The target is an acetyltransferase family protein from Corynebacterium.

Target sequence: MTNFQWRPATDSDRPFIAWMDELTETFGDESQPLPEDYVVTRRQYVDQWDASQGGVILFATSLDDADLESLSSDMTRTDPFEPRVSREVAYSAAAIKAEWLERGDSSSSEECEGYEVPVGAAWLRTFTKDDPGYGFVENGIPEVAIALRPGVVGRRLSQPMIAGLLEYARELGYPGVSLAVHDANPRAAKAYVKAGFELVGRSSFPDHDVMVVRF

Starting minibinder sequence: RREVDADPDELDPDLTEEELVDDLAEGMVITRAIGASPGSAREHLERLREAEAEARAEVRRLRAA

Backbone model:
Amino acid sequence: MTNFQWRPATDSDRPFIAWMDELTETFGDESQPLPEDYVVTRRQYVDQWDASQGGVILFATSLDDADLESLSSDMTRTDPFEPRVSREVAYSAAAIKAEWLERGDSSSSEECEGYEVPVGAAWLRTFTKDDPGYGFVENGIPEVAIALRPGVVGRRLSQPMIAGLLEYARELGYPGVSLAVHDANPRAAKAYVKAGFELVGRSSFPDHDVMVVRF
Amino acid sequence: RREVDADPDELDPDLTEEELVDDLAEGMVITRAIGASPGSAREHLERLREAEAEARAEVRRLRAA
Repeated sequence: MTNFQWRPATDSDRPFIAWMDELTETFGDESQPLPEDYVVTRRQYVDQWDASQGGVILFATSLDDADLESLSSDMTRTDPFEPRVSREVAYSAAAIKAEWLERGDSSSSEECEGYEVPVGAAWLRTFTKDDPGYGFVENGIPEVAIALRPGVVGRRLSQPMIAGLLEYARELGYPGVSLAVHDANPRAAKAYVKAGFELVGRSSFPDHDVMVVRF
Repeated sequence: RREVDADPDELDPDLTEEELVDDLAEGMVITRAIGASPGSAREHLERLREAEAEARAEVRRLRAA
């Protein structure tokens, strides 16, 4: 049975976060085109992100055969800004397992712990009043962006990932976390209410509500 | 490294039908869709309605067994 865990995000996770950010633009549907001006939001939420602002990576271990398959075939888009990055090489569960098996054979170590497959991210941006994001509330409250990769959608992982992110944000000393949720995504809004977020108003950007949880 | 709680495939039998539907129909958590076209937004809403209908059918199937 597949186990799920989370860890703090590091700067080396930025290519995975870039993939997750694209998913937030299309409601997880990679068949939809990215917006014409996506370079702007890519810069705001990915290029300007670093690990010191915070984030968590959700990952799978001890994958069963069904999850190995679903997490090897759930990516179709190439990063438009980093075309040399192969998401299949980096994030396909089969590719990760194959590399792990090769490394274990060459090491001859009986302590082959297994391999880890990233399945989602929640990451924080510390925007300011003069340079706000979509979910900006006030200086000092970071905004979270969050996505799960398609191969684990419907596995009831949203609440654990949100909880892990909020736990980590508390450990970093933030007084709360904010977000923006698109009007066409009422299921996500419901999940945020369940996790403790409250509606506080409309975004200054079109078609979004702003929600916040304070600690 | 922190464990994610519980078995995400296990349903709590003490929950109401609506709570179980919410648990099963939770899809990808998306915080924004800045450039979403009206067509992309409509397709997403249709997918959410289908997911809710499927979740409700599954809840009723499990309770009938």

All structures and effects on binding described here are computed predictions, not measurements.

## Round 1: D7E

Binder Asp7, in a loop, only grazes target Arg156. D7E is predicted to be affinity-neutral. Glutamate reaches a salt bridge with target Arg155, but this pairing may scarcely repay the cost of displacing water. The starting design remains the baseline, which changes only when a mutation improves on it.

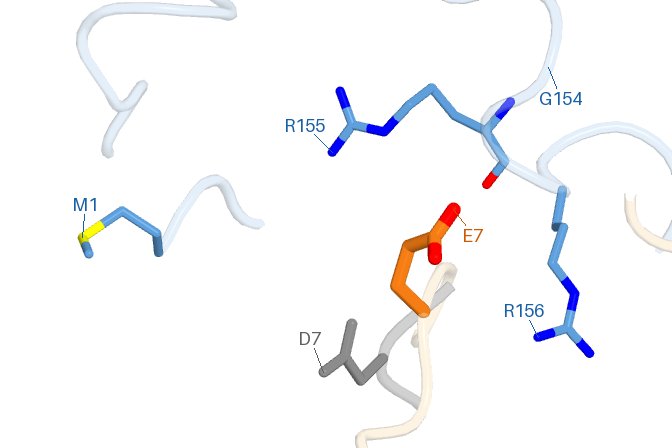
D7E beside target Arg155 and Arg156, with the old side chain gray, the new one orange and target residues blue. Only one of the repeated predictions is pictured each time, with dashes for its possible hydrogen bonds; the discussion ignores those that don't recur across predictions.

## Round 2: L48V

Leu48, in the binder's second helix, rests against target Pro186 and Arg187. With L48V, the complex is expected to form as readily as before. The shorter valine keeps only the Arg187 contact, a loss perhaps offset by new backbone hydrogen bonds elsewhere.

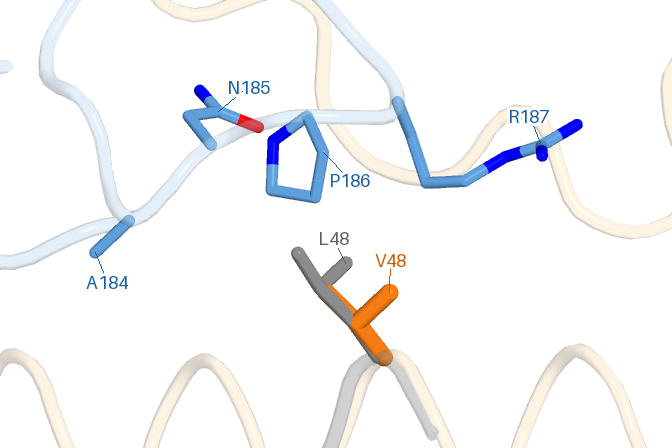
L48V with target Ala184, Asn185, Pro186 and Arg187.

## Round 3: H44F

Binder His44, on the same helix, touches target Phe27 and hydrogen-bonds to Asn185. The model suggests that H44F lowers affinity. The variant cannot be placed reliably, so its contacts are unknown, although phenylalanine's inability to supply that hydrogen bond is a plausible cause. Histidine stays.

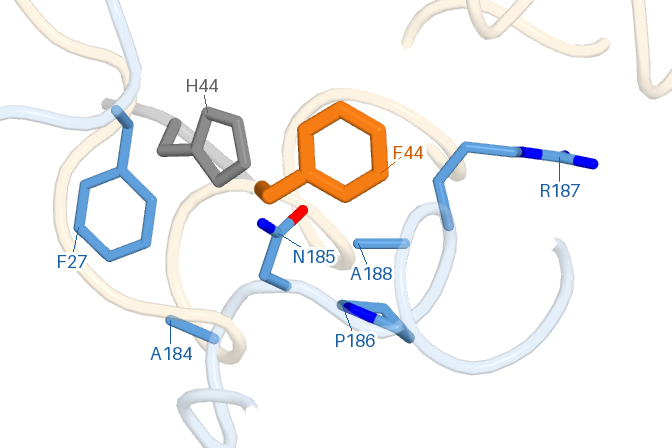
H44F laid onto the earlier design's pose, near target Phe27 and Asn185.

## Round 4: S40A

Ser40, also in the binder's second helix, lies against target Gln32. The S40A variant is predicted to bind about as tightly as the baseline. Alanine preserves the contact, suggesting that the serine hydroxyl contributes little.

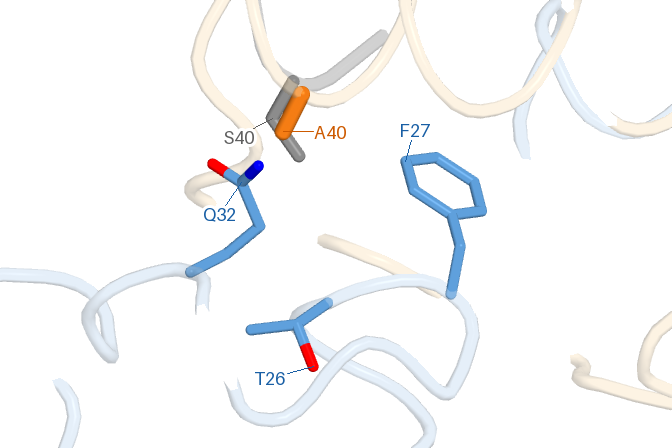
S40A with target Thr26, Phe27 and Gln32.

## Round 5: I30W

Ile30, in the loop between the binder's helices, contacts target Thr24 and Phe27, while its backbone bonds to Asn185 and Tyr192. Set against the baseline, I30W is indistinguishable in modelled binding. Tryptophan adds contacts with target Leu23, Gly28, Ala147 and Val153 and a hydrogen bond to the Leu148 backbone. Neighbouring binder Thr31 switches backbone partners, so accommodating the bulky ring may cancel these gains.

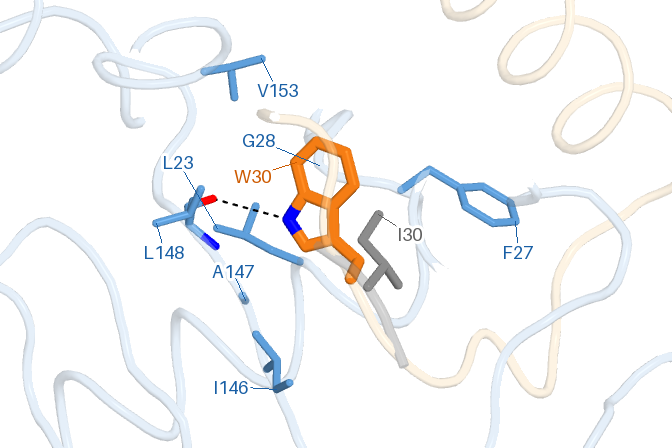
I30W among target Leu23, Phe27, Ala147, Leu148 and Val153.

## Round 6: P8Q

Binder loop residue Pro8 makes only glancing contact with target Arg155 and Arg156. In the prediction, P8Q is probably indistinguishable from the baseline. Glutamine settles against Arg155 without hydrogen-bonding to it, apparently too modest a change to matter.

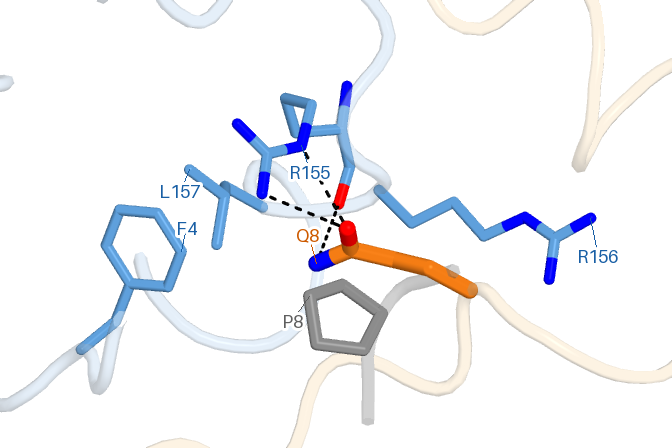
P8Q near target Phe4, Arg155 and Arg156.

## Round 7: L48K

L48K places a positive charge where binder Leu48 meets target Pro186 and Arg187. The mutation is computed to reduce affinity and is set aside. No dependable arrangement of the complex emerges, but repulsion between lysine and Arg187 is a reasonable inference.

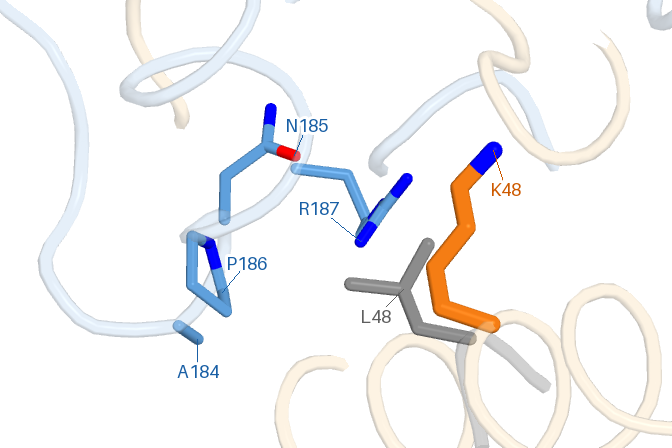
L48K beside target Pro186 and Arg187.

## Round 8: V4I

Val4, in the binder's N-terminal loop, pairs its backbone with target Phe4 and also touches Gln5, Leu58 and Pro160. After V4I, the modelled complex forms just as readily. Isoleucine reproduces every contact, and its extra carbon seems to find nothing useful.

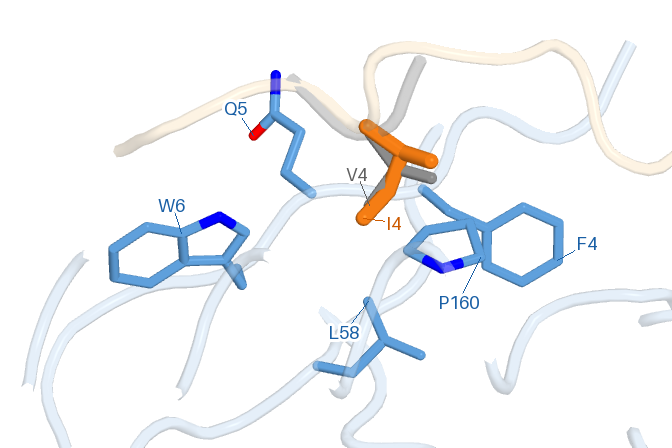
V4I with target Phe4, Gln5, Leu58 and Pro160.

## Round 9: E52S

Glu52, in the binder's second helix, forms a salt bridge with target Arg187. The model suggests that E52S leaves affinity where it was. Serine hydrogen-bonds to the same arginine, so a neutral polar partner may suffice here.

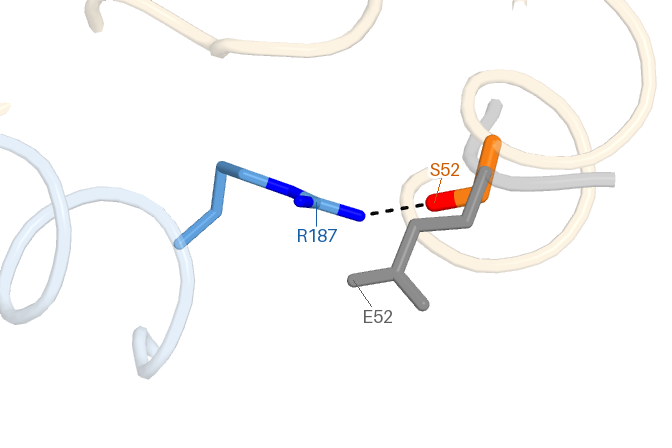
E52S beside target Arg187.

## Round 10: D7Y

D7Y puts an aromatic ring in place of binder Asp7, which only brushes target Arg156. The variant is expected to bind about as tightly as the baseline. Tyrosine leans on Arg156, while other contacts come and go across the interface. Together with D7E, this suggests a permissive position.

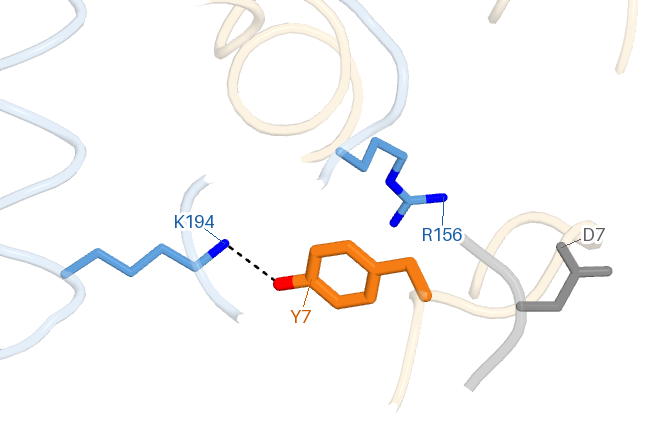
D7Y near target Arg156 and Lys194, with the old binder laid onto the new pose.

## Round 11: L48Q

L48Q introduces a neutral amide where binder Leu48 contacts target Pro186 and Arg187. Compared with the baseline, its predicted binding is superior, and the mutation is carried forward.

Glutamine retains both contacts, adds target Asn185 and hydrogen-bonds to the backbones of Ala184 and Arg187. This patch probably rewards an uncharged side chain that can satisfy backbone polar groups. Leucine and valine cannot make such bonds, while lysine brings a like charge close to the arginine.

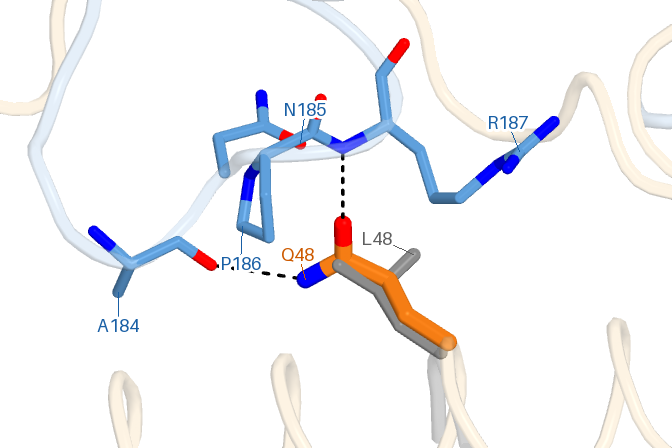
L48Q with target Ala184, Asn185, Pro186 and Arg187.

## Round 12: D23E

Asp23, in the binder's first helix, forms a salt bridge with target Lys194. With D23E, the complex is predicted to form more readily, and this variant becomes the baseline. Glutamate keeps the bridge, and binder Pro8 now rests on target Arg156. The longer side chain may ease the pairing geometry, but the contacts alone do not clearly explain the gain.

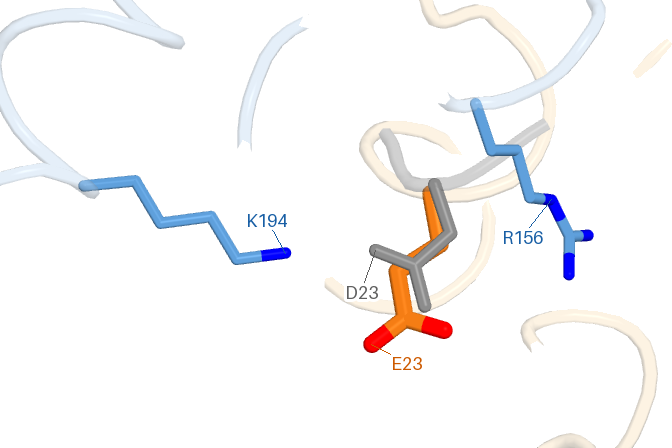
D23E near target Arg156 and Lys194.

## Round 13: R32Q

Arg32, in the binder's central loop, forms salt bridges with target Asp21 and Glu25, lies against Tyr45 and makes backbone hydrogen bonds with Thr24 and Ala180. The model suggests that R32Q leaves affinity lower than before. Of these partners, glutamine keeps only Tyr45. The acidic patch likely calls for a long, positively charged side chain, and arginine is retained.

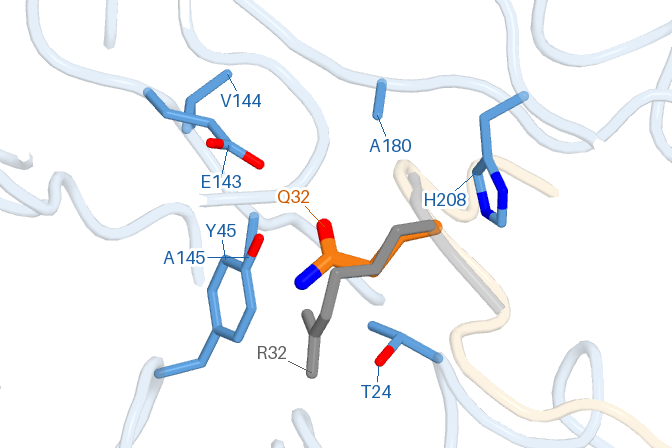
R32Q with target Thr24, Tyr45 and Ala180.

## Round 14: R2W

Near the binder's N-terminus, Arg2 pairs its backbone with target Trp6 and forms salt bridges with Glu167 and Glu171. The R2W variant is computed to bind about as tightly as the baseline. Tryptophan keeps the backbone pairing and spreads across target Trp6, Arg7 and Pro8, which may compensate for the lost charge pairs.

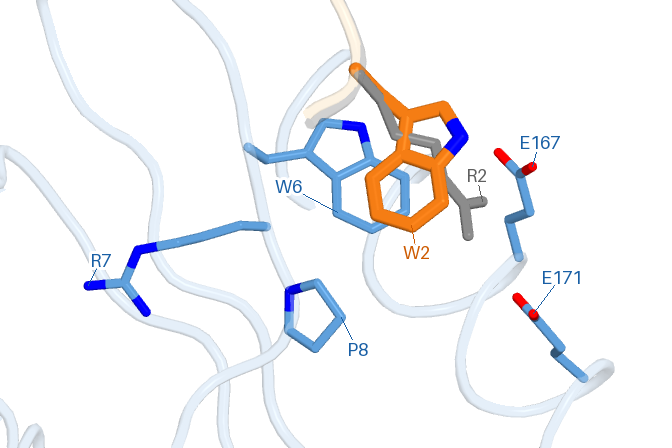
R2W among target Trp6, Arg7, Pro8, Glu167 and Glu171.

## Round 15: I30Y

Binder Ile30 now touches target Thr24, Phe27 and Ala147. Set against the baseline, I30Y shows superior modelled binding and is adopted.

Tyrosine preserves the existing contacts, reaches target Leu23 and Gly28, and hydrogen-bonds to the Leu148 backbone. Tryptophan makes similar contacts without benefit, so these cannot be the whole explanation. The smaller phenol ring may deliver them with less strain.

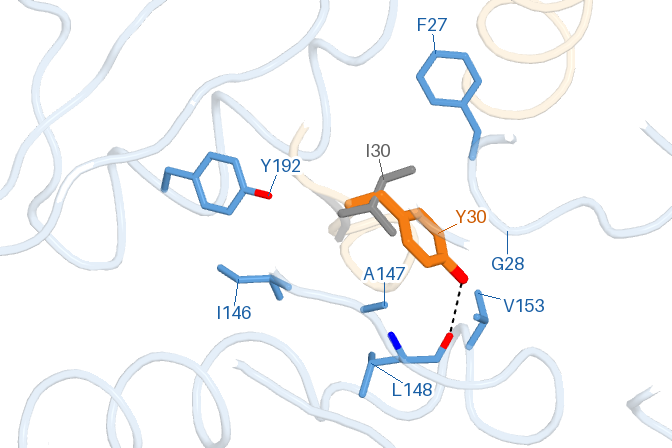
I30Y among target Phe27, Gly28, Ala147 and Leu148.

## Round 16: T31V

Binder loop residue Thr31 lies against target strand residues Ala145, Ile146 and Leu179, bonding to the Ile146 backbone through both its own backbone and its hydroxyl. By prediction, T31V probably binds more loosely than the baseline. Valine keeps the packing but loses the bonds to Ile146, pairing instead with target Val181. Since the side chains are similar in size, the hydroxyl likely holds the loop in register. Threonine stays.

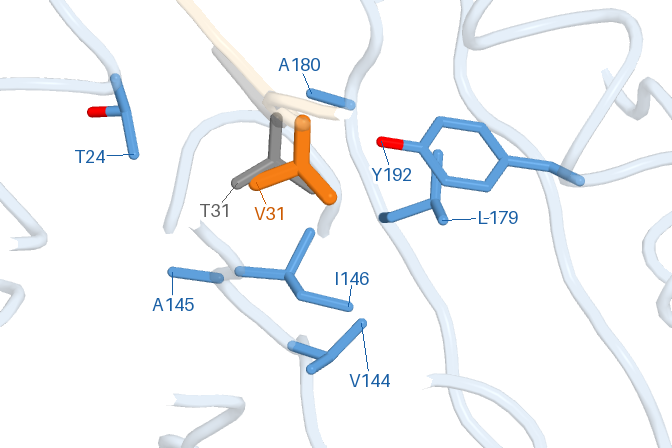
T31V with target Ala145, Ile146, Leu179 and Tyr192.

## Round 17: E26D

Glu26, early in the binder's central loop, contacts target Ser158, Gln159 and Ala191, with hydrogen bonds to the serine and glutamine. E26D is predicted to enhance affinity and joins the baseline.

Aspartate hydrogen-bonds to target Ser158 and the backbones of Arg156 and Leu157, while its own backbone pairs with Gly154. The shorter side chain plausibly lets the loop sit closer, presenting its carboxylate to backbone amides at the start of a target helix.

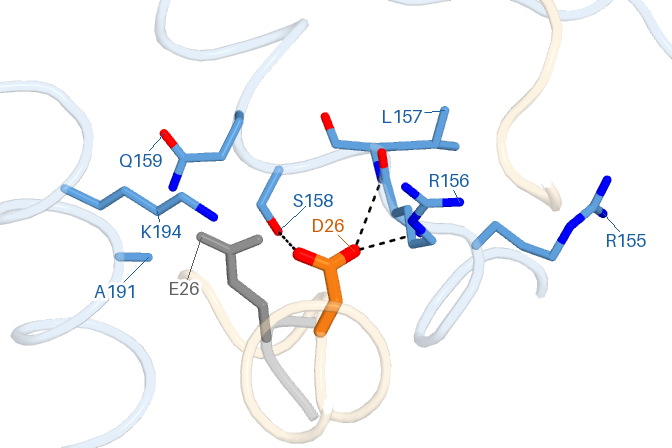
E26D beside target Arg156, Leu157, Ser158 and Gln159.

## Round 18: V29Y

Binder loop residue Val29 nestles among target Ile146, Leu148, Ser158 and Tyr192. With V29Y, the complex is expected to form far less readily, so valine is kept. Tyrosine loses Ile146, Leu148 and Tyr192 and turns toward target Arg187, Ala188 and Ala191. Binder Asp26 and Gly27 also lose their hydrogen bonds to target Ser158. The ring is probably too large for this hydrophobic recess and disturbs the surrounding loop.

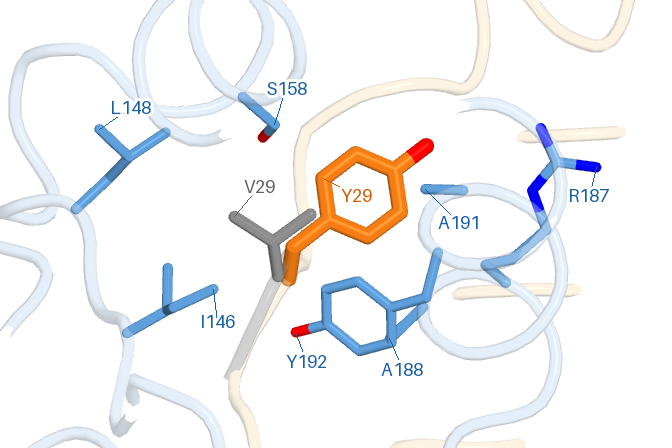
V29Y among target Ile146, Leu148, Ser158, Arg187 and Tyr192.

## What the target asks of a binder

The best design combines L48Q, D23E, I30Y and E26D, and its predicted binding is far better than that of the start.

Final sequence: RREVDADPDELDPDLTEEELVDELADGMVYTRAIGASPGSAREHLERQREAEAEARAEVRRLRAA

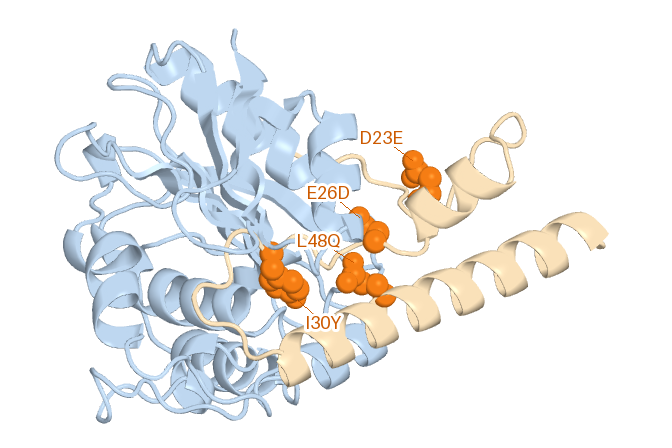
The whole final complex, with the target pale blue, the binder pale orange and side chains that differ from the start as orange spheres.

The predictions favor an interface built on the binder's central loop: a short carboxylate at 26, a compact hydrophobic residue at 29, tyrosine at 30, threonine's hydroxyl at 31 and arginine at 32 facing target Asp21 and Glu25. On the binder's helices, they favor glutamate at 23 opposite target Lys194, a hydrogen-bonding histidine at 44 and a neutral amide at 48. A recurring feature is a suitably sized polar side chain that reaches the target's backbone. Binder positions 2, 4, 7, 8, 40 and 52 tolerate the substitutions tried, without predicted benefit.

The predictions argue most strongly against a bulky ring at binder position 29. They also disfavor a positive charge at 48, loss of the charge at 32, and nonpolar replacements at 31 or 44.